# An antibody Fv against tellurite resistance protein TerB

Target, TerB from Prevotellaceae (possibly a single domain): MEKIIQVVRLMAKTGLFFASVDGIYQERERQYINDYVSGIEQIGDITPELKGEVYGTLNRKFTLDEIISDTRNLLDGFHEMERLSILKGIRSFITKVMNADGHVHPLEHENYKLWKLAFGLQ

Starting Fv, with heavy and light chains each numbered sequentially: VH: EVQLVQSGAEVKKPGSSVKVSCKASGYTSTNSFFHWVRQAPGQSLEWIGYIYSPLGYSDYNQKFKNRATLTVDNPTNTAYMELSSLRSEDTAFYYCVNVAGRGPYWGQGTLVTVSS VL: DIQLTQSPSTLSASVGDRVTITCRASESVDDDGLKALTWFQQKPGKAPKLLMYATSNLGSGVPSRFSGSGSGTEFTLTISSLQPDDFATYYCQQENFNPWSFGQGTKVEVK

Predicted complex (target, then binder):
Amino acid sequence: MEKIIQVVRLMAKTGLFFASVDGIYQERERQYINDYVSGIEQIGDITPELKGEVYGTLNRKFTLDEIISDTRNLLDGFHEMERLSILKGIRSFITKVMNADGHVHPLEHENYKLWKLAFGLQ
Amino acid sequence: EVQLVQSGAEVKKPGSSVKVSCKASGYTSTNSFFHWVRQAPGQSLEWIGYIYSPLGYSDYNQKFKNRATLTVDNPTNTAYMELSSLRSEDTAFYYCVNVAGRGPYWGQGTLVTVSS
Amino acid sequence: DIQLTQSPSTLSASVGDRVTITCRASESVDDDGLKALTWFQQKPGKAPKLLMYATSNLGSGVPSRFSGSGSGTEFTLTISSLQPDDFATYYCQQENFNPWSFGQGTKVEVK
Repeated sequence: MEKIIQVVRLMAKTGLFFASVDGIYQERERQYINDYVSGIEQIGDITPELKGEVYGTLNRKFTLDEIISDTRNLLDGFHEMERLSILKGIRSFITKVMNADGHVHPLEHENYKLWKLAFGLQ
Repeated sequence: EVQLVQSGAEVKKPGSSVKVSCKASGYTSTNSFFHWVRQAPGQSLEWIGYIYSPLGYSDYNQKFKNRATLTVDNPTNTAYMELSSLRSEDTAFYYCVNVAGRGPYWGQGTLVTVSS
Repeated sequence: DIQLTQSPSTLSASVGDRVTITCRASESVDDDGLKALTWFQQKPGKAPKLLMYATSNLGSGVPSRFSGSGSGTEFTLTISSLQPDDFATYYCQQENFNPWSFGQGTKVEVK
């Protein structure tokens, strides 16, 4: 339960960060939020409190630094053997969010490259 | 609109070092990347590396990793590229490239000439 | 390392001509669906200028006569009707894999 909430929060923050560049991608942000909330509702066990926390989280901007730090904190809760698999899953999610409308902004791409470097992915 | 102003041309002897500066102005950024790219006269472009200005994270082309050092002075928003153990084949225009906001933005270039 | 080879190296053209430049990579530059091939324009004595990013997107202020396409190992830049301002050298770049690399350039000259 606690790990699920941590994962849900991290993915919400990560997706919004990579979906947005200075507010230019407002439609991508809206679509991401709607798709993400719909996805977590299909899992079940999602309380109104958790849903409210996700929407509250999505109401502010995040830095790449914060995303990297939160990802490291999540990984610390998993065995070393699982960490690469989790990182590859997060990477796949990031690239799907960035590619949602076929328009990857240069700054989004730079942020993704730094995110990969921070976790030793290439 | 971001503007990048680089330090002036330099003439160096083989074996010495050079440090090129790149001052960015015209924006406030907490999320920007400074790349360094060089171009030998009449040749194509070659990527040296980048530094992420808020935290100093960097990555380098392996060719330069042991000779190039990238730094940023955040208060002045100035990036620096230092290249050591210079050789004649290091003669090139050195460009800084800033990726922030609506970038990329290119500096005017700095000619570094390495000759005996 | 991924090497980018442009063709042709030099192209003579007249105003109004359709111009196509090819960039071929020694291996796929696709990173999980991200097509991060960039095109730059450079005039003598000037820094390069962003022309296309993410294969097919125009840089800020770039006229719609420029277009880009491709995936994997083969990419093209097209100028539908060459203008006087378009005589320059063009470079492709891949940014997905370290070291990030550039093509050798294509010089577009007046015929």

All structures and binding effects described here are computational predictions, not experimental measurements.

## Contacts around target V104 and H105

The variant with A to M at light position 36 shows improved predicted binding and becomes the baseline. In CDR-L1, light A36 packs only against target H109, whereas methionine also reaches target V104. The longer nonpolar side chain probably fills space that alanine leaves open. Elsewhere, light W100 loses its packing against target K113.

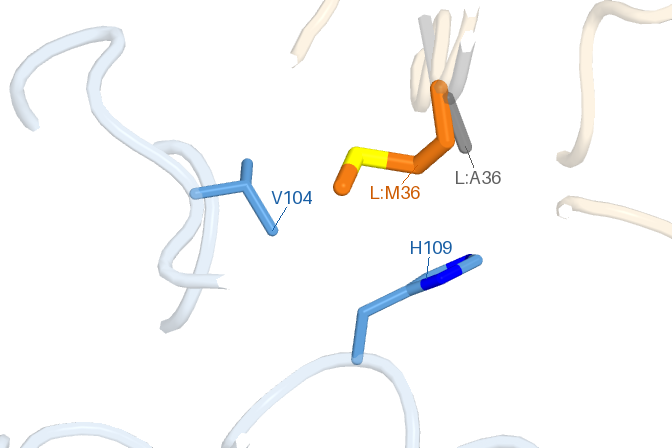
Light A to M at position 36 beside target V104 and H109, with the old side chain in gray, the new one in orange and target residues in blue. Dashes in these pictures mark polar contacts in a single prediction; the text counts only contacts that most of the models share.

The next design, R to H at heavy position 102, brings no predicted change from the baseline and is not kept. The CDR-H3 arginine only grazes target H105, and histidine makes no lasting contact, so little appears to be at stake. Light W100 returns to target K113 without evident benefit.

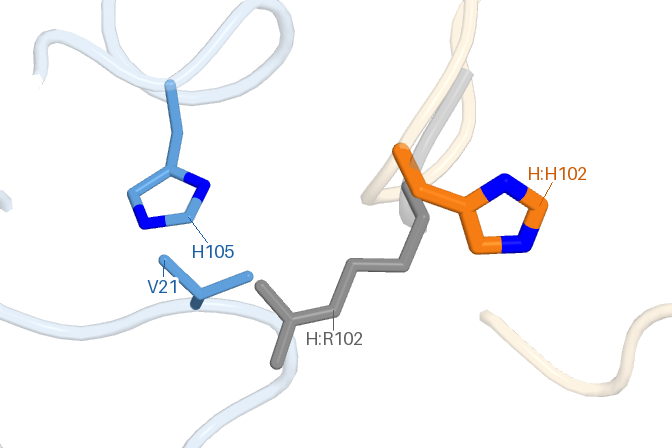
Heavy R to H at position 102, with target V21 and H105.

In this Fv, G to P at heavy position 101 boosts predicted binding, and the mutation joins light M36 in the baseline. Glycine offers only a backbone hydrogen bond to target H105. Proline keeps that bond and adds packing against target V21 and L107, while light W100 regains target K113. The ring likely suits these nonpolar neighbors and may also stiffen CDR-H3.

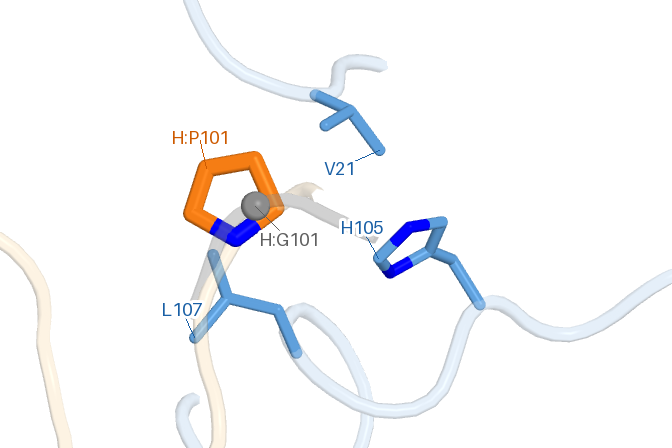
Heavy G to P at position 101, with target V21, H105 and L107.

## The heavy chain along target L107 to L114

With Y to F at heavy position 57, the design is predicted to underperform the baseline by a wide margin and is set aside. The CDR-H2 tyrosine packs against target L114, while phenylalanine holds no stable contact in this model. No hydrogen bond is seen for the tyrosine hydroxyl, and the lost packing alone does not readily explain so large a drop.

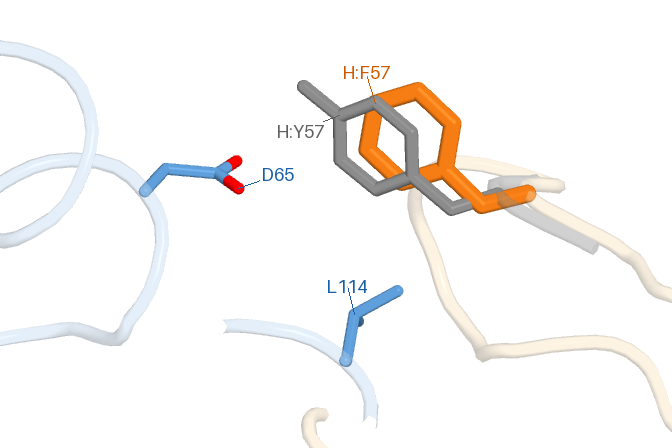
Heavy Y to F at position 57, with target D65 and L114.

According to the prediction, the variant with F to T at heavy position 33 binds worse than the baseline, so phenylalanine stays. Its ring, in CDR-H1, lies across target L107, E110, N111 and L114, of which threonine touches only E110. The Fv also shifts on the target: light D31 loses its salt bridge to target R91, and light D32 gains one to target K116. The small polar side chain seems unable to cover this stretch of helix.

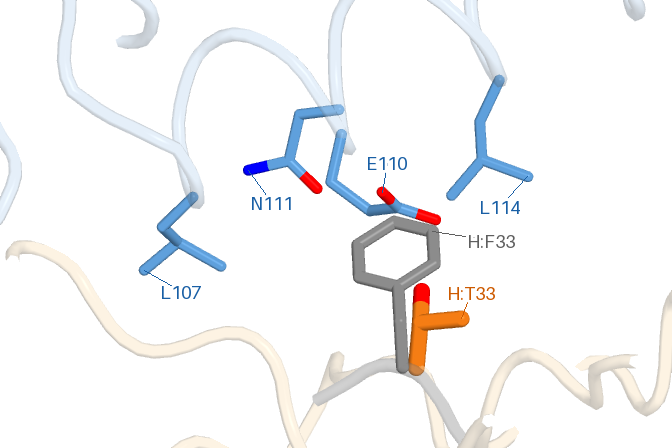
Heavy F to T at position 33, with target L107, E110, N111 and L114.

The variant with F to Y at heavy position 33 shows unchanged predicted binding and is not adopted. Tyrosine preserves all of the ring's packing and adds a hydrogen bond to target N111, while heavy V99 loses target L107 and light W100 loses target K113. The shared aromatic ring appears to be what matters, with no net return from the hydroxyl.

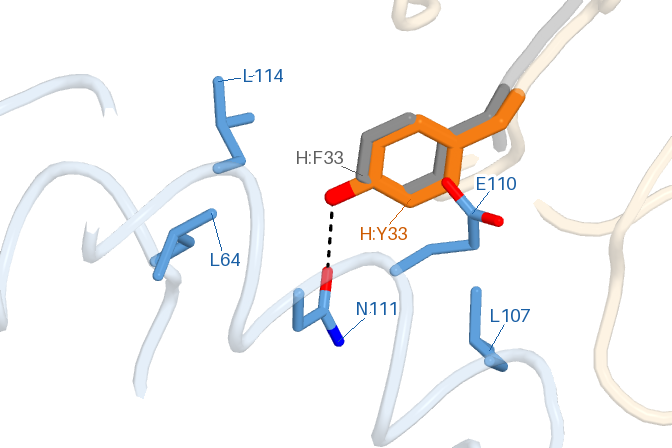
Heavy F to Y at position 33, with target L64, L107, E110, N111 and L114.

## The light chain near target H109

The next design, N to T at light position 96, is a predicted improvement and becomes the baseline, retaining light M36 and heavy P101. The CDR-L3 asparagine hydrogen-bonds to target H109, whereas threonine only brushes target H109 and K113, so the direct contacts do not explain the gain.

Elsewhere, light L34 gains packing against target V104 and H109, and heavy Y27 against target D22. Heavy D59, heavy V99 and light W100 lose packing against target L117, L107 and K113, respectively. The benefit may come from this resettling of the loops.

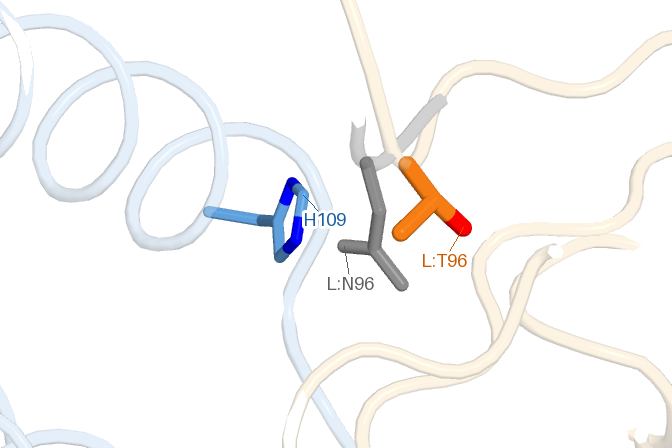
Light N to T at position 96, with target H109.

## CDR-H1 and CDR-L1 against the target helices

In this Fv, F to G at heavy position 33 reduces predicted binding, and the baseline stands. Glycine gives up the ring's packing from target L107 to L114 and barely reaches target E110. Heavy Y50 and Y52 pick up contacts with target E110 and L64, respectively, but light D31 and D32 lose hydrogen bonds to target Y112 and T95. Neighboring side chains apparently cannot make up for the missing ring.

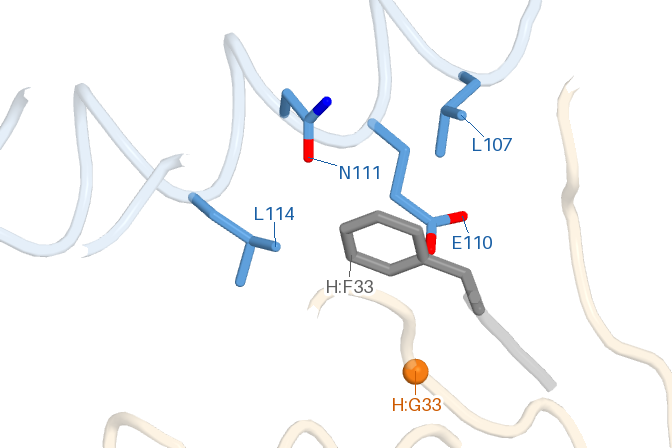
Heavy F to G at position 33, with target L107, E110, N111 and L114.

With D to E at light position 31, the design is predicted to perform like the baseline and is not kept. Aspartate forms salt bridges with target R91 and K116, and both hydrogen-bonds to and packs against target Y112. The longer glutamate keeps only the bridge to K116, and light D32 loses contact with target T95. A negative charge near target K116 may therefore matter more than the exact arrangement around it.

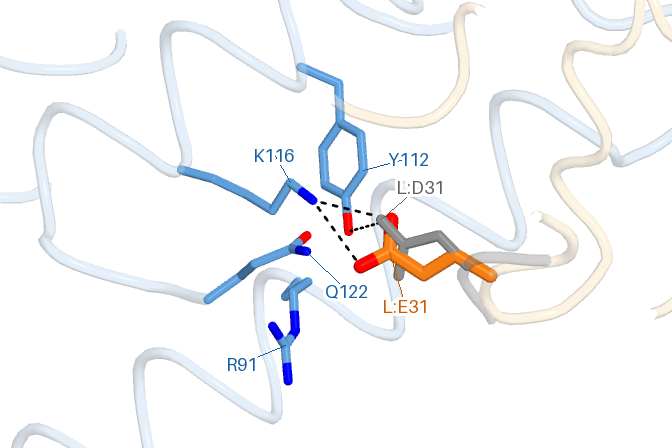
Light D to E at position 31, with target R91, Y112, K116 and Q122.

## CDR-H3 and CDR-H2 near the target leucines

According to the prediction, the variant with A to N at heavy position 100 binds no differently from the baseline, so alanine remains. Alanine skims target P106 and L107, and asparagine skims target H105 and L107 without forming a hydrogen bond. Nearby, heavy V99 and P104 gain packing, while heavy Y27 and light M36 lose some. These changes may offset one another.

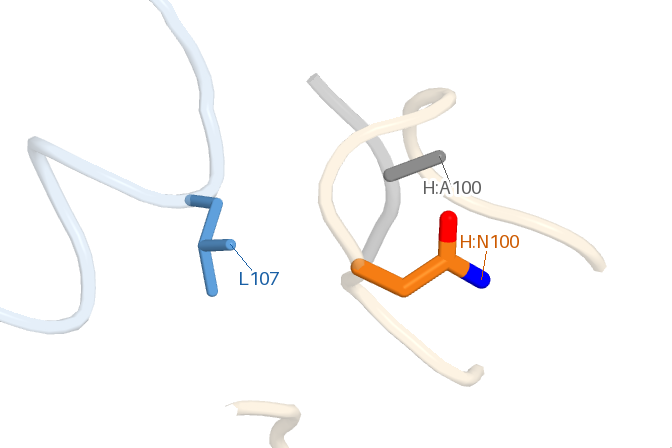
Heavy A to N at position 100, with target L107.

The variant with Y to F at heavy position 57, now made on the baseline containing light T96, shows unchanged predicted binding and is not adopted. Here tyrosine has only marginal contact with target L114, while phenylalanine packs against target L114 and L117. The same mutation was far worse before light T96 was present. Its effect may depend on how CDR-H2 sits in each model, and neither result supports a general need for the hydroxyl.

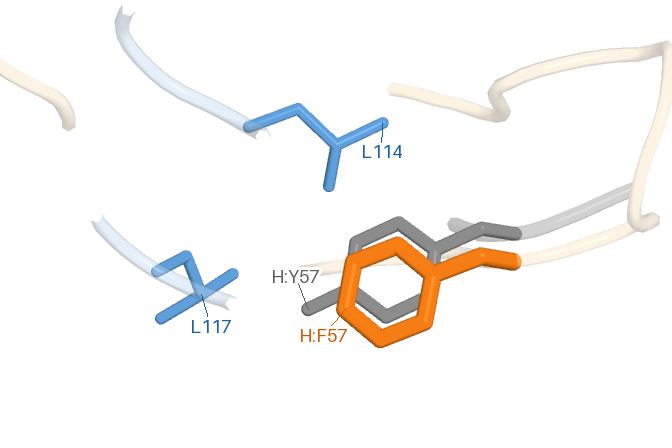
Heavy Y to F at position 57, with target L114 and L117.

The next design, F to I at heavy position 33, is a predicted regression from the baseline and is dropped. Isoleucine keeps packing against target E110 and L114 but misses target L107 and N111. New packing by heavy Y50 and Y52 does not rescue the design, which also loses packing by heavy Y27 and light D31. Taken with threonine, glycine and tyrosine, this suggests that the site needs the breadth of an aromatic ring, and that hydrophobicity alone is insufficient.

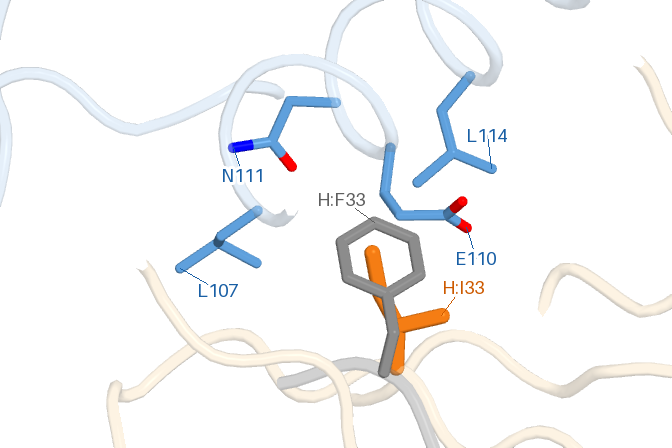
Heavy F to I at position 33, with target L107, E110, N111 and L114.

## The basic patch at target R91 and K116

In this Fv, D to T at light position 31 lowers predicted binding, so aspartate is retained. Threonine makes no persistent contact, forfeiting the salt bridges to target R91 and K116 and the interactions with target Y112. Light D32 moves its hydrogen bond from target T95 to Y112, and light L34 also loses target T95. Since glutamate is tolerated here, removal of the negative charge is the likeliest cause.

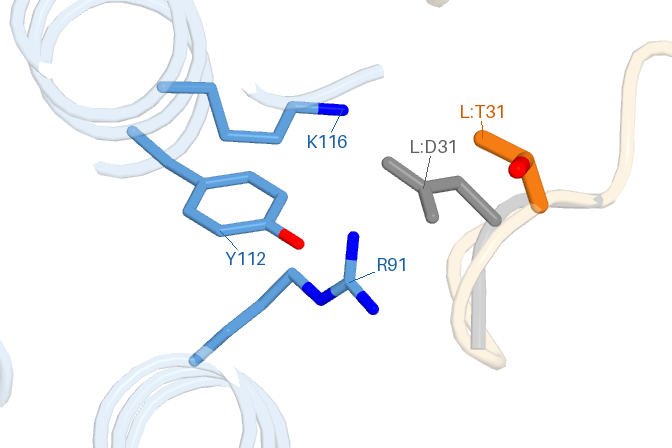
Light D to T at position 31, with target R91, Y112 and K116.

## Heavy chain contacts near target D22, D65 and H105

With Y to E at heavy position 27, the design is predicted to match the baseline and is not carried forward. The CDR-H1 tyrosine packs against and hydrogen-bonds to target D22. Glutamate makes no sustained contact, as might be expected beside another acid. The absence of a penalty suggests that this contact contributes little.

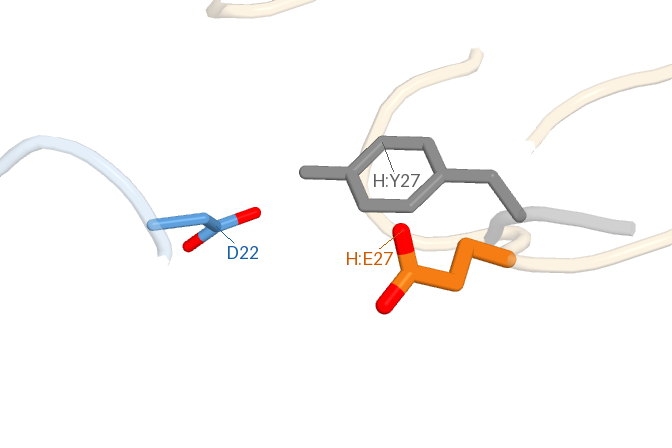
Heavy Y to E at position 27, with target D22.

According to the prediction, the variant with L to F at heavy position 55 binds about as well as the baseline, which is left as it is. Both CDR-H2 side chains pack against target D65, and heavy Y27 loses its packing against target D22 in the variant. A larger nonpolar group probably has little to gain against a charged aspartate.

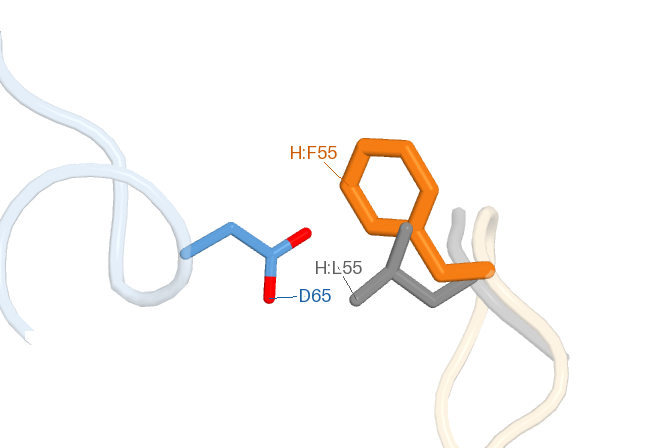
Heavy L to F at position 55, with target D65.

The variant with R to E at heavy position 102 shows unchanged predicted binding and is not kept. Arginine now lightly touches target P106, while glutamate forms a hydrogen bond to target H105. Arginine, histidine and glutamate all fare alike here, which suggests an exposed position where neither charge nor an added polar contact counts for much.

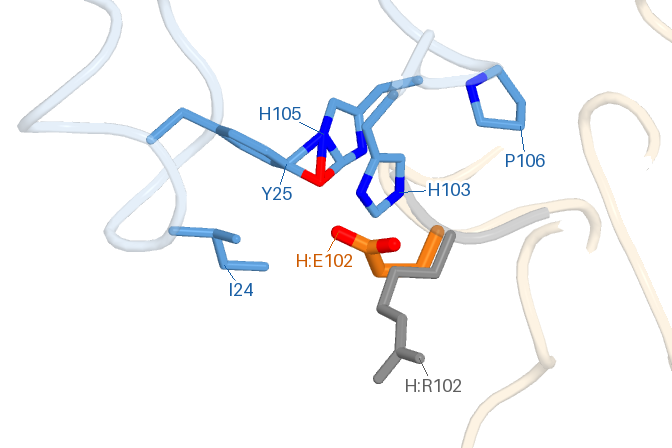
Heavy R to E at position 102, with target I24, Y25, H103, H105 and P106.

The next design, S to H at heavy position 29, gives no predicted change from the baseline, and serine stays. In CDR-H1, serine hardly reaches target D22 and L107. Histidine packs against both and hydrogen-bonds to D22. The added contacts do not explain the flat result, although it agrees with the indifference to target D22 seen at heavy position 27.

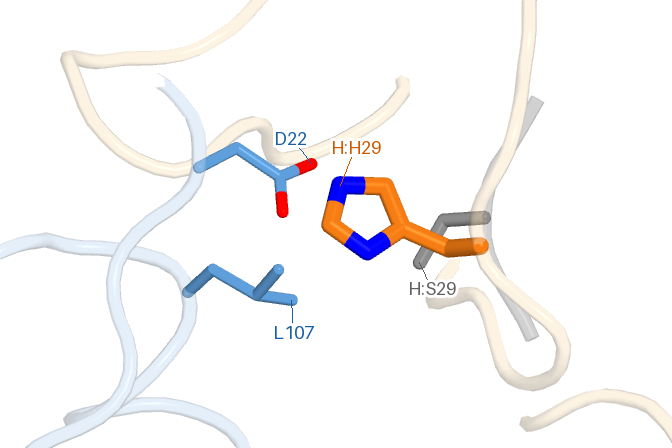
Heavy S to H at position 29, with target D22 and L107.

## The resulting Fv and what TerB favors

The best design overall combines A to M at light position 36, G to P at heavy position 101 and N to T at light position 96. It is predicted to bind far better than the starting Fv, and its interface is modelled with confidence.

Its sequence is: VH: EVQLVQSGAEVKKPGSSVKVSCKASGYTSTNSFFHWVRQAPGQSLEWIGYIYSPLGYSDYNQKFKNRATLTVDNPTNTAYMELSSLRSEDTAFYYCVNVAPRGPYWGQGTLVTVSS VL: DIQLTQSPSTLSASVGDRVTITCRASESVDDDGLKMLTWFQQKPGKAPKLLMYATSNLGSGVPSRFSGSGSGTEFTLTISSLQPDDFATYYCQQETFNPWSFGQGTKVEVK

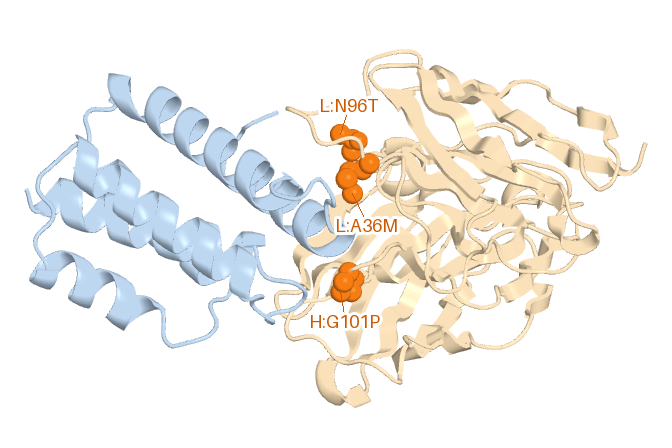
The whole final complex, with the target in pale blue, the Fv in pale orange and the side chains that differ from the start as orange spheres.

The predictions favor an aromatic ring, F or Y, at heavy position 33 to span target L107, E110, N111 and L114. They also favor an acidic residue, D or E, at light position 31, facing the basic patch around target K116. Nonpolar packing supports these anchors: methionine at light position 36 covers target V104, P106 and H109, and proline at heavy position 101 meets target V21, D22 and L107. Threonine is preferred over asparagine at light position 96, probably for indirect reasons. Light L34 packs broadly from target T95 to Y112, although its importance is untested.

The changes to avoid, on these predictions, are small or aliphatic residues at heavy position 33 and loss of the charge at light position 31. Tyrosine is the safer choice at heavy position 57, where phenylalanine is neutral at best. Heavy positions 27, 29, 55, 100 and 102 tolerate the mutations tried, and added hydrogen bonds to target D22, H105 or N111 bring no predicted gain.